# Varying a minibinder against a DinB-like protein

The surface covered by this minibinder ran from a helix of the target across neighbouring loops to a short strand, mixing exposed hydrophobic side chains with charged ones. It belonged to a DinB-like domain-containing protein from Bacillales, and the 74-residue binder met it mainly with its second and third helices.

Target sequence: MLKNDSVAIIEQYKRNLAGYTIDQLRYKFQEDVWSIGQMYIHVIDVAEEYIDHIQTCTMETQEKHGGKTEVGTKVFIEKVWPDVRVKLEEPVNRTRNPNSKEEIIAGLEQVLKKMRYWEEQVRVTNQACKVRHGWFGWLNARDWFEMIGMHSRHHLRQKARLDEKLVEAGLCNNSLN

Starting binder: GKTVAEVLKELGAVTEATKEKLNKTTDPKIRNDIIADFAEIAEDKMAEMKEAGMDPKDAMKVLYKIMKYLSTRE

Predicted starting complex, target first:
């Protein structure tokens, strides 16, 4: 169940990619609003980060006594990412606008390859081996794997809003809903 | 004991200090540690607010507003 949700969401992003041209992917309505391409890069980058944390959990021998924060506990019980709708106004937003559809495809395929490798192994990893998330607390390998799905699913709402901006700009013929 | 209003004022001060720390760094690891330190304090403040009579659901809403204020990403 857990593994199917996370892989399935990344596969959905890959399937949806086929419906975009590079011009649609690169379109920016405003300077401080991501293109769809930048959103894809962000989803890929976060998935890679969480996969690195999974690897750390498997290599770590020290058990952690701490657990999830109250926010983390709520998120993992409800399976819903916090509704934090903020602009990307932070001075460190460096998500690149990709120059090709092919680099997004390659990034998604790399993430999927790694996720398929890890999805079985996170089930047998020592659950007391954890990496600390700032808001959610101490998370084990299974938690980090599930978070790939929860975070990626969260961005589907953003994708829907960005698709609307393409329609408003006349950059599609209503096939992107 | 402290009132809900007194605890909220204390939490607000820690929140502002945390925002200032976050504004001084671009390193994701350092930012994660700053947030983790804040979250520990916020857990204590939420417990104090609930003990002072605040509905647990309202205490969580306050924390989510703070998360939005301290974060511009996911």

At the outset, binder helix 2 lay against target R132, G134 and W135 and reached along to target T69 and E70. Binder helix 3 covered target V71, K74, P82 and V84, and also touched E70 and W135. All structures here were computed, so every effect on binding is a prediction rather than a measurement. Each variant was made from the best design so far, the incumbent, and compared with it.

## 1. K68E

The substitution K68E, in binder helix 3, ranked higher than the start and became the incumbent. Lysine and glutamate both rested against target V84, and the only addition was a potentially repulsive approach of binder R73 to target R94. The charge reversal may have suited a target loop carrying R85 and K87, but the contacts themselves did not explain the gain.

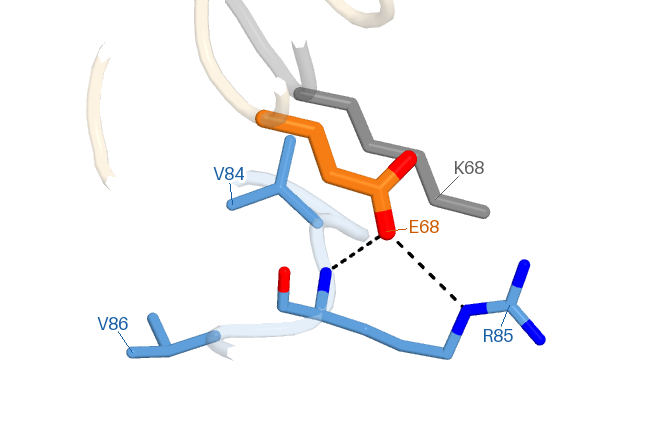
K68E, with the old side chain in gray, the new one in orange, and target V84, R85 and V86 in blue. Each close-up shows one of several predicted models, with close polar atoms joined by dashes; only those that persist from model to model count as bonds in the text.

## 2. M60Q

M60Q, also in helix 3, underperformed in silico and was dropped. Methionine had lain against target E70 and K74. Glutamine kept K74 and hydrogen-bonded to it, but left E70. Binder Y64 and M67 also lost target V71, and binder D33 lost its salt bridge to target R132. A new polar bond apparently did not repay the disturbed hydrophobic packing.

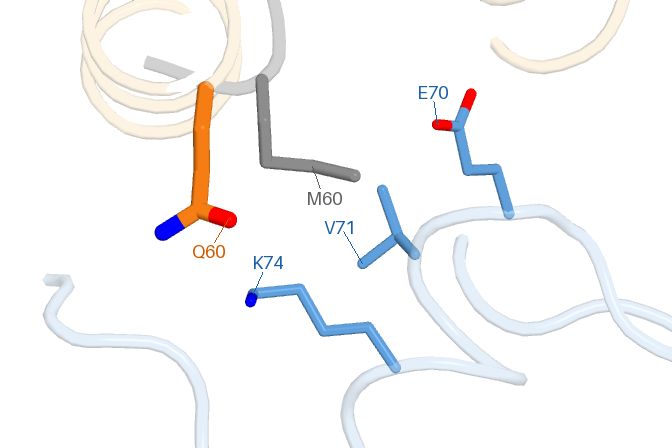
M60Q beside target E70, V71 and K74.

## 3. E43P and E74R

Combining E43P in helix 2 with E74R at the binder's C-terminus gave a variant that ranked far lower, so the incumbent stayed. Binder E43 had touched target T69 and E70 and hydrogen-bonded to the E70 backbone, while binder E74 had no consistent partner. The variant could not be placed reliably on the target. Proline, which lacks a backbone NH and disrupts helices, was a plausible cause, though the pairing left that unproven.

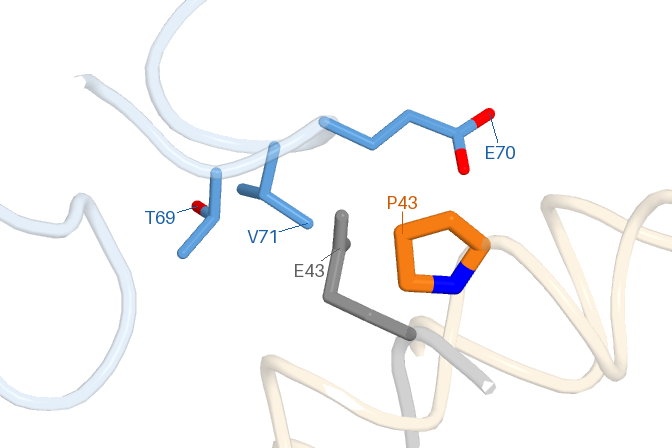
E43P with target T69, E70 and V71.

## 4. I35L and M60A

I35L in helix 2, together with M60A in helix 3, came out far behind in the prediction and was discarded. The isoleucine had sat against target G134 and W135, and the methionine against target E70 and K74. No dependable binding arrangement emerged afterwards. Reshaping one hydrophobic contact while cutting back another may have loosened both helices' hold.

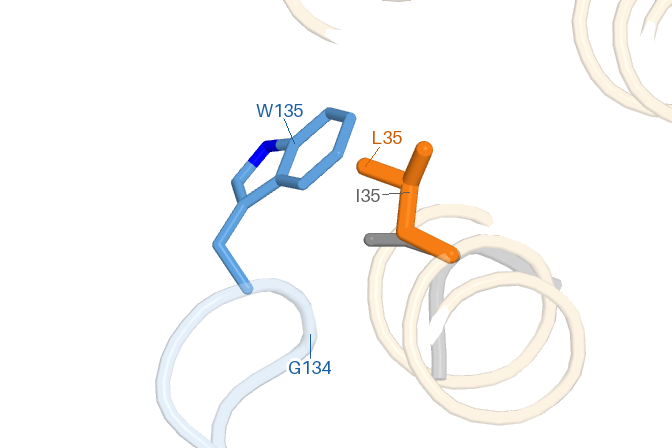
I35L with target G134 and W135.

## 5. T72S

T72S, in the binder's C-terminal tail, ranked about level with the incumbent and was not adopted. Neither threonine nor serine held a lasting target contact. Elsewhere, binder D37 gained a salt bridge to target R132, binder M60 lost target K74, and binder R73 moved away from target R94. Removing a methyl group from an unengaged residue seemed to matter little.

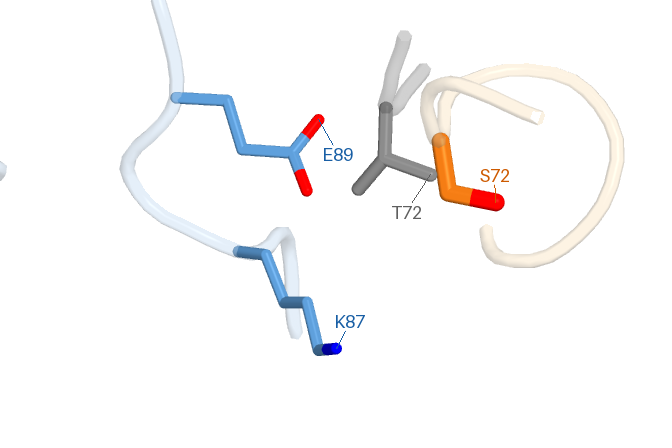
T72S near target K87 and E89.

## 6. K50H and R73K

With K50H in helix 2 and R73K in the tail, the binder was predicted to bind far more weakly, and the incumbent remained. Binder K50 had formed a salt bridge with target E70, whereas binder R73 had merely sat near the like charge of target R94. The new complex was too uncertain to read for contacts. Histidine, shorter and mostly neutral, would probably sustain that bridge poorly, but neither substitution was tested alone.

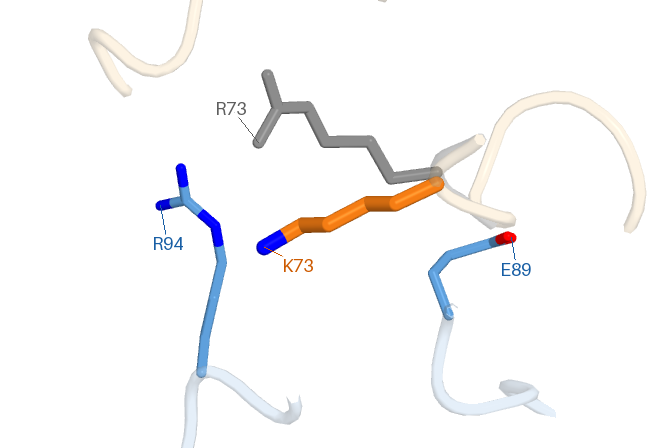
R73K, with the variant laid onto the earlier design's pose, near target E89 and R94.

## 7. N32E and L70M

N32E in helix 2 and L70M in helix 3 together underperformed by a wide margin in silico and were set aside. Asparagine had hydrogen-bonded to the backbone of target R132 and G134. Glutamate touched target H133 and G134 but kept only the G134 bond, and the salt bridge from binder D33 to target R132 disappeared. Methionine, like leucine, leaned on target W135. An amide can both donate and accept hydrogen bonds while a carboxylate only accepts, which suggested trouble at position 32 without clearing L70M.

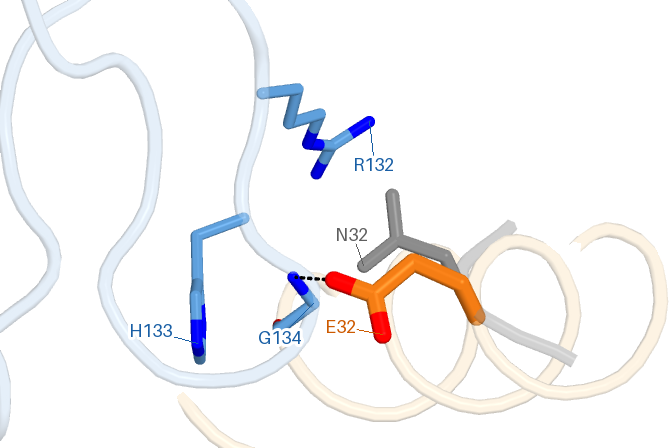
N32E beside target R132, H133 and G134.

## 8. L63I

L63I, in helix 3, left the ranking essentially unchanged, and leucine was retained. Leucine had nestled against target V71, which isoleucine only grazed. Binder M46 picked up target E70, while binder E68 lost target V84. These small exchanges may have cancelled out.

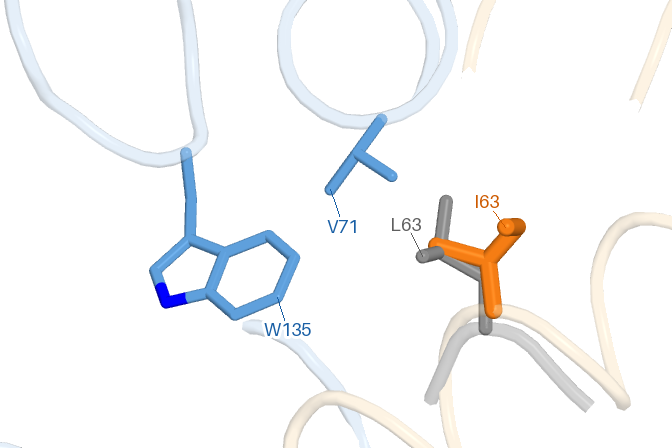
L63I with target V71 and W135.

## 9. M60S and E68L

The helix 3 pair M60S and E68L ranked far below the incumbent and was not kept. Where methionine had covered target E70 and K74, serine scarcely reached E70. Leucine only brushed target V84 and L88, although glutamate had sat against V84. Binder Y64 lost target V71, while binder R73 gained target P91. Packing thinned at both substituted sites, so either could have contributed.

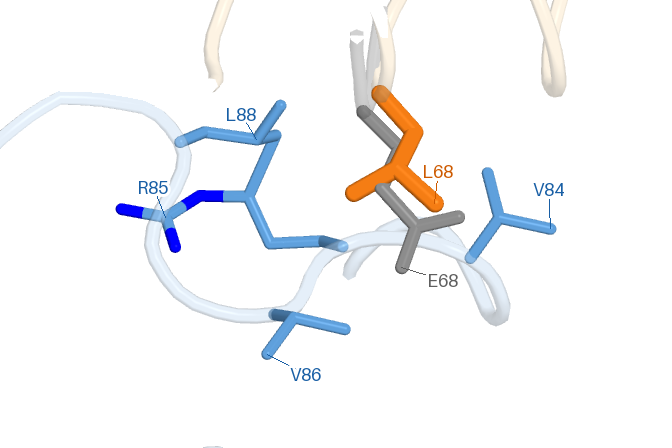
E68L with target V84, R85, V86 and L88.

## 10. E74L

E74L, at the end of the tail, was predicted to bind more tightly and became the incumbent, carrying K68E with it. Glutamate had found no stable partner. Leucine settled against target W81, P82 and W135, and its backbone hydrogen-bonded to target H133.

The binder also shifted on the target. The backbone of binder A36 gained a hydrogen bond to target R132, binder D33 lost its bridge to that arginine, and binder R73 left the vicinity of target R94. The likely explanation was that a nonpolar side chain anchored a loose tail among the target's rings.

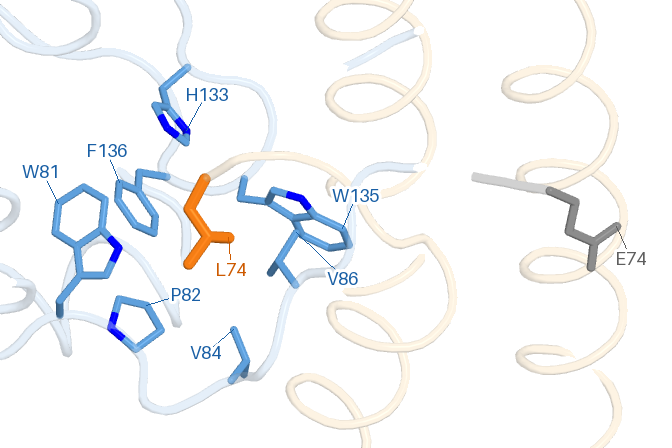
E74L, with the old binder laid onto the new pose, among target residues including W81, P82, H133 and W135.

## 11. T72S and L74S

Putting T72S and L74S into the tail produced a variant that came out behind in the prediction and was dropped. In the incumbent, binder T72 now hydrogen-bonded to target W135, but serine there only skimmed target K87. Serine at position 74 gave up leucine's hydrophobic contacts and the bond to target H133, making just a glancing contact with target E89. The tail seemed to have lost its anchor. T72S had been neutral before, but that was with an unengaged threonine, so it could not be excused here.

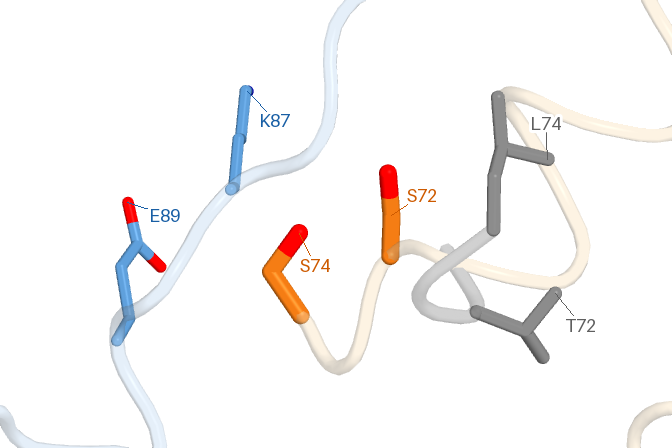
L74S and T72S, with the old binder laid onto the new pose, near target K87 and E89.

## 12. L70W

L70W, near the end of helix 3, ranked lower, leaving the incumbent in place. Both side chains lay against target W135. However, binder M67 traded target P82 for V84, and binder Y64 lost target V71. The bulky indole probably disturbed neighbouring packing without finding a new partner of its own.

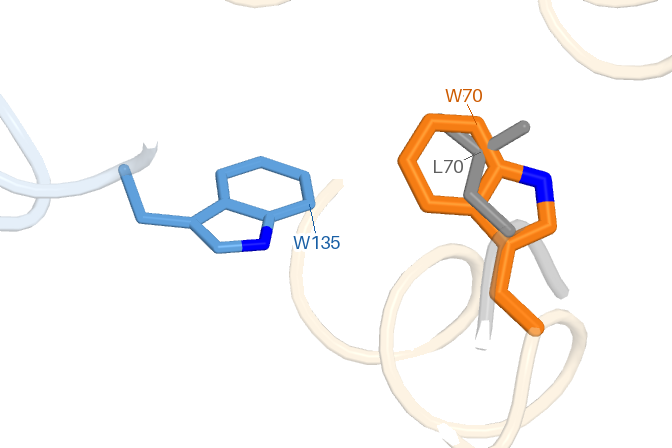
L70W beside target W135.

## 13. R73W

The tail substitution R73W underperformed heavily in silico and was rejected. In the incumbent, the arginine formed a salt bridge with target E49 and lay along target L88. Tryptophan did neither and hardly reached target V92. The binder moved, separating its E43 from target E70, its M60 from target K74 and its Y64 from target P82 as packing partners. A long, positive side chain here appeared to help position the wider interface.

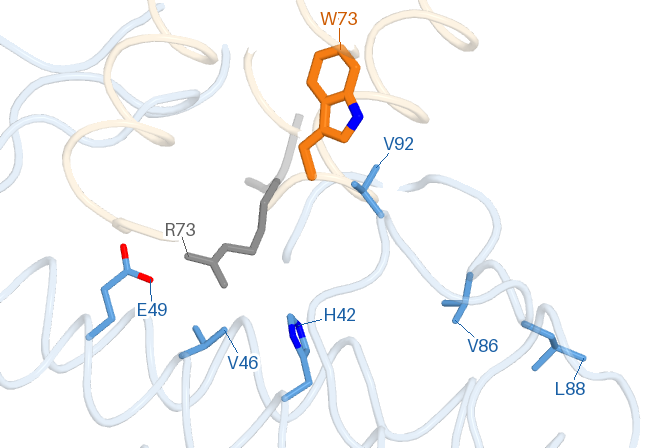
R73W among target residues including E49, L88 and V92.

## 14. E43K and E68V

E43K in helix 2 plus E68V in helix 3 was predicted to bind much more weakly, and neither was carried forward. Lysine lost the glutamate's hold on target T69 and E70, including the backbone hydrogen bond. Valine kept target V84 but forfeited the packing and backbone bond that binder E68 by now made with target R85. At target R132, a bridge from binder D33 replaced the bond from binder A36.

Lysine might have looked attractive beside the acidic target E70. Yet both glutamates had presumably been accepting hydrogen bonds from backbone NH groups, which neither new side chain could do.

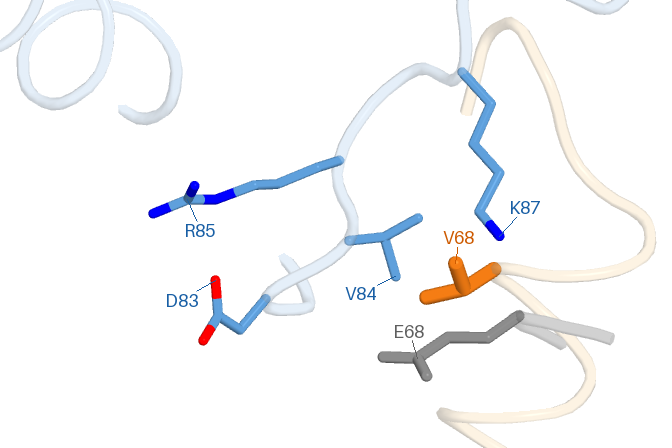
E68V with target D83, V84, R85 and K87.

## 15. E40Y and L74Y

The variant carrying E40Y in helix 2 and L74Y in the tail ranked lower, and the incumbent held. Binder E40 had lightly touched target R132, and its replacement found no regular partner. Tyrosine at position 74 exchanged leucine's packing and backbone bond for faint contacts with target H42, W81, V86 and H151. Binder A36 lost its bond to target R132 and binder E43 its packing against target E70, although A36 gained target G134 and binder D33 bridged to R132. Tyrosine may have been too large or polar for leucine's site, but its effect was not isolated.

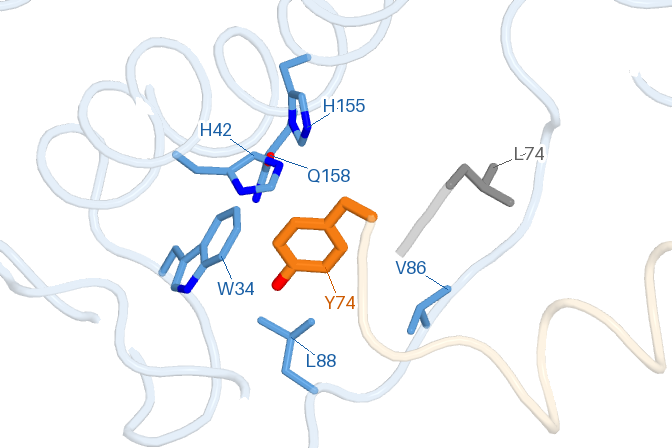
L74Y, with the old binder laid onto the new pose, among target residues including H42, V86 and L88.

## 16. A36G and E43D

A36G and E43D, both in helix 2, came out ahead in the prediction and joined K68E and E74L in the incumbent. Glycine gave up alanine's packing against target R132 but kept the backbone hydrogen bond, and binder D33 and D37 both gained salt bridges to that arginine. Aspartate preserved the contacts with target T69 and E70, including the backbone bond, without glutamate's close approach to the charge of E70. Better access to the arginine, reduced repulsion, or both could have accounted for the gain.

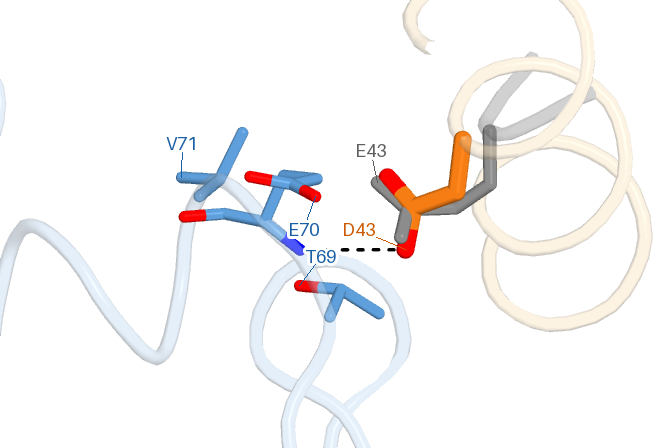
E43D beside target T69, E70 and V71.

## 17. A59V

A59V, in helix 3, performed about the same in silico and was not taken up. Neither residue engaged the target consistently. Binder M46 gained target E70 and binder L74 gained target V84, while binder Y64 lost target V71, apparently with no net benefit.

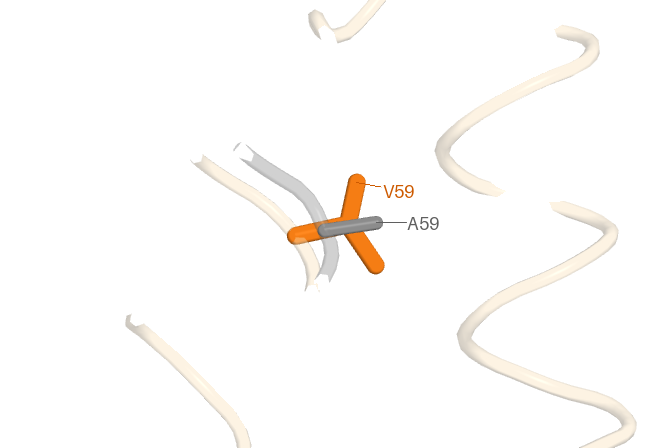
A59V, with no target residue close enough to be drawn.

## The design and its target

The best design overall was variant 16, carrying A36G, E43D, K68E and E74L. It ranked far higher than the start, and its interface was predicted with confidence.

Final binder: GKTVAEVLKELGAVTEATKEKLNKTTDPKIRNDIIGDFAEIADDKMAEMKEAGMDPKDAMKVLYKIMEYLSTRL

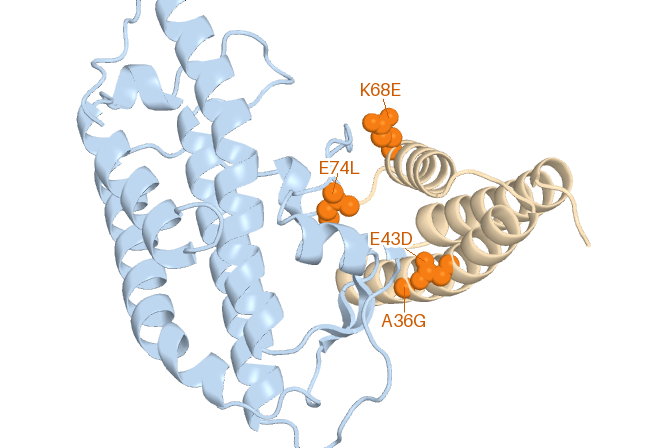
The final complex, with the target in pale blue, the binder in pale orange and the side chains that differ from the start as orange spheres.

Along binder helix 2, the predictions favored precise polar contacts. These included an amide at binder position 32 for the backbone of target R132 and G134, and acids at binder 33, 37 and 40 around R132. A short acid at binder 43 met the backbone of target E70, and lysine at binder 50 met its charge. Glycine at 36 and aspartate at 43 were supported only as a pair.

Hydrophobic packing carried the middle of the modelled interface. Binder I35, F38, M67 and L70 surrounded target W135, while binder M60, L63, Y64 and M67 covered target V71. Toward the binder's C-terminus, the predictions favored glutamate at 68 for the backbone of target R85, arginine at 73 for target E49, and leucine at 74 for target W81, P82 and W135, with binder T72 hydrogen-bonding to W135.

Single substitutions argued against glutamine at binder 60 and tryptophan at 70 or 73. Paired ones cautioned, less specifically, against proline or lysine at 43, glutamate at 32, histidine at 50, small residues at 60, aliphatic residues at 68, and serine or tyrosine at 74. Overall, the predictions favored moderately sized hydrophobic side chains and well-placed polar groups over added bulk.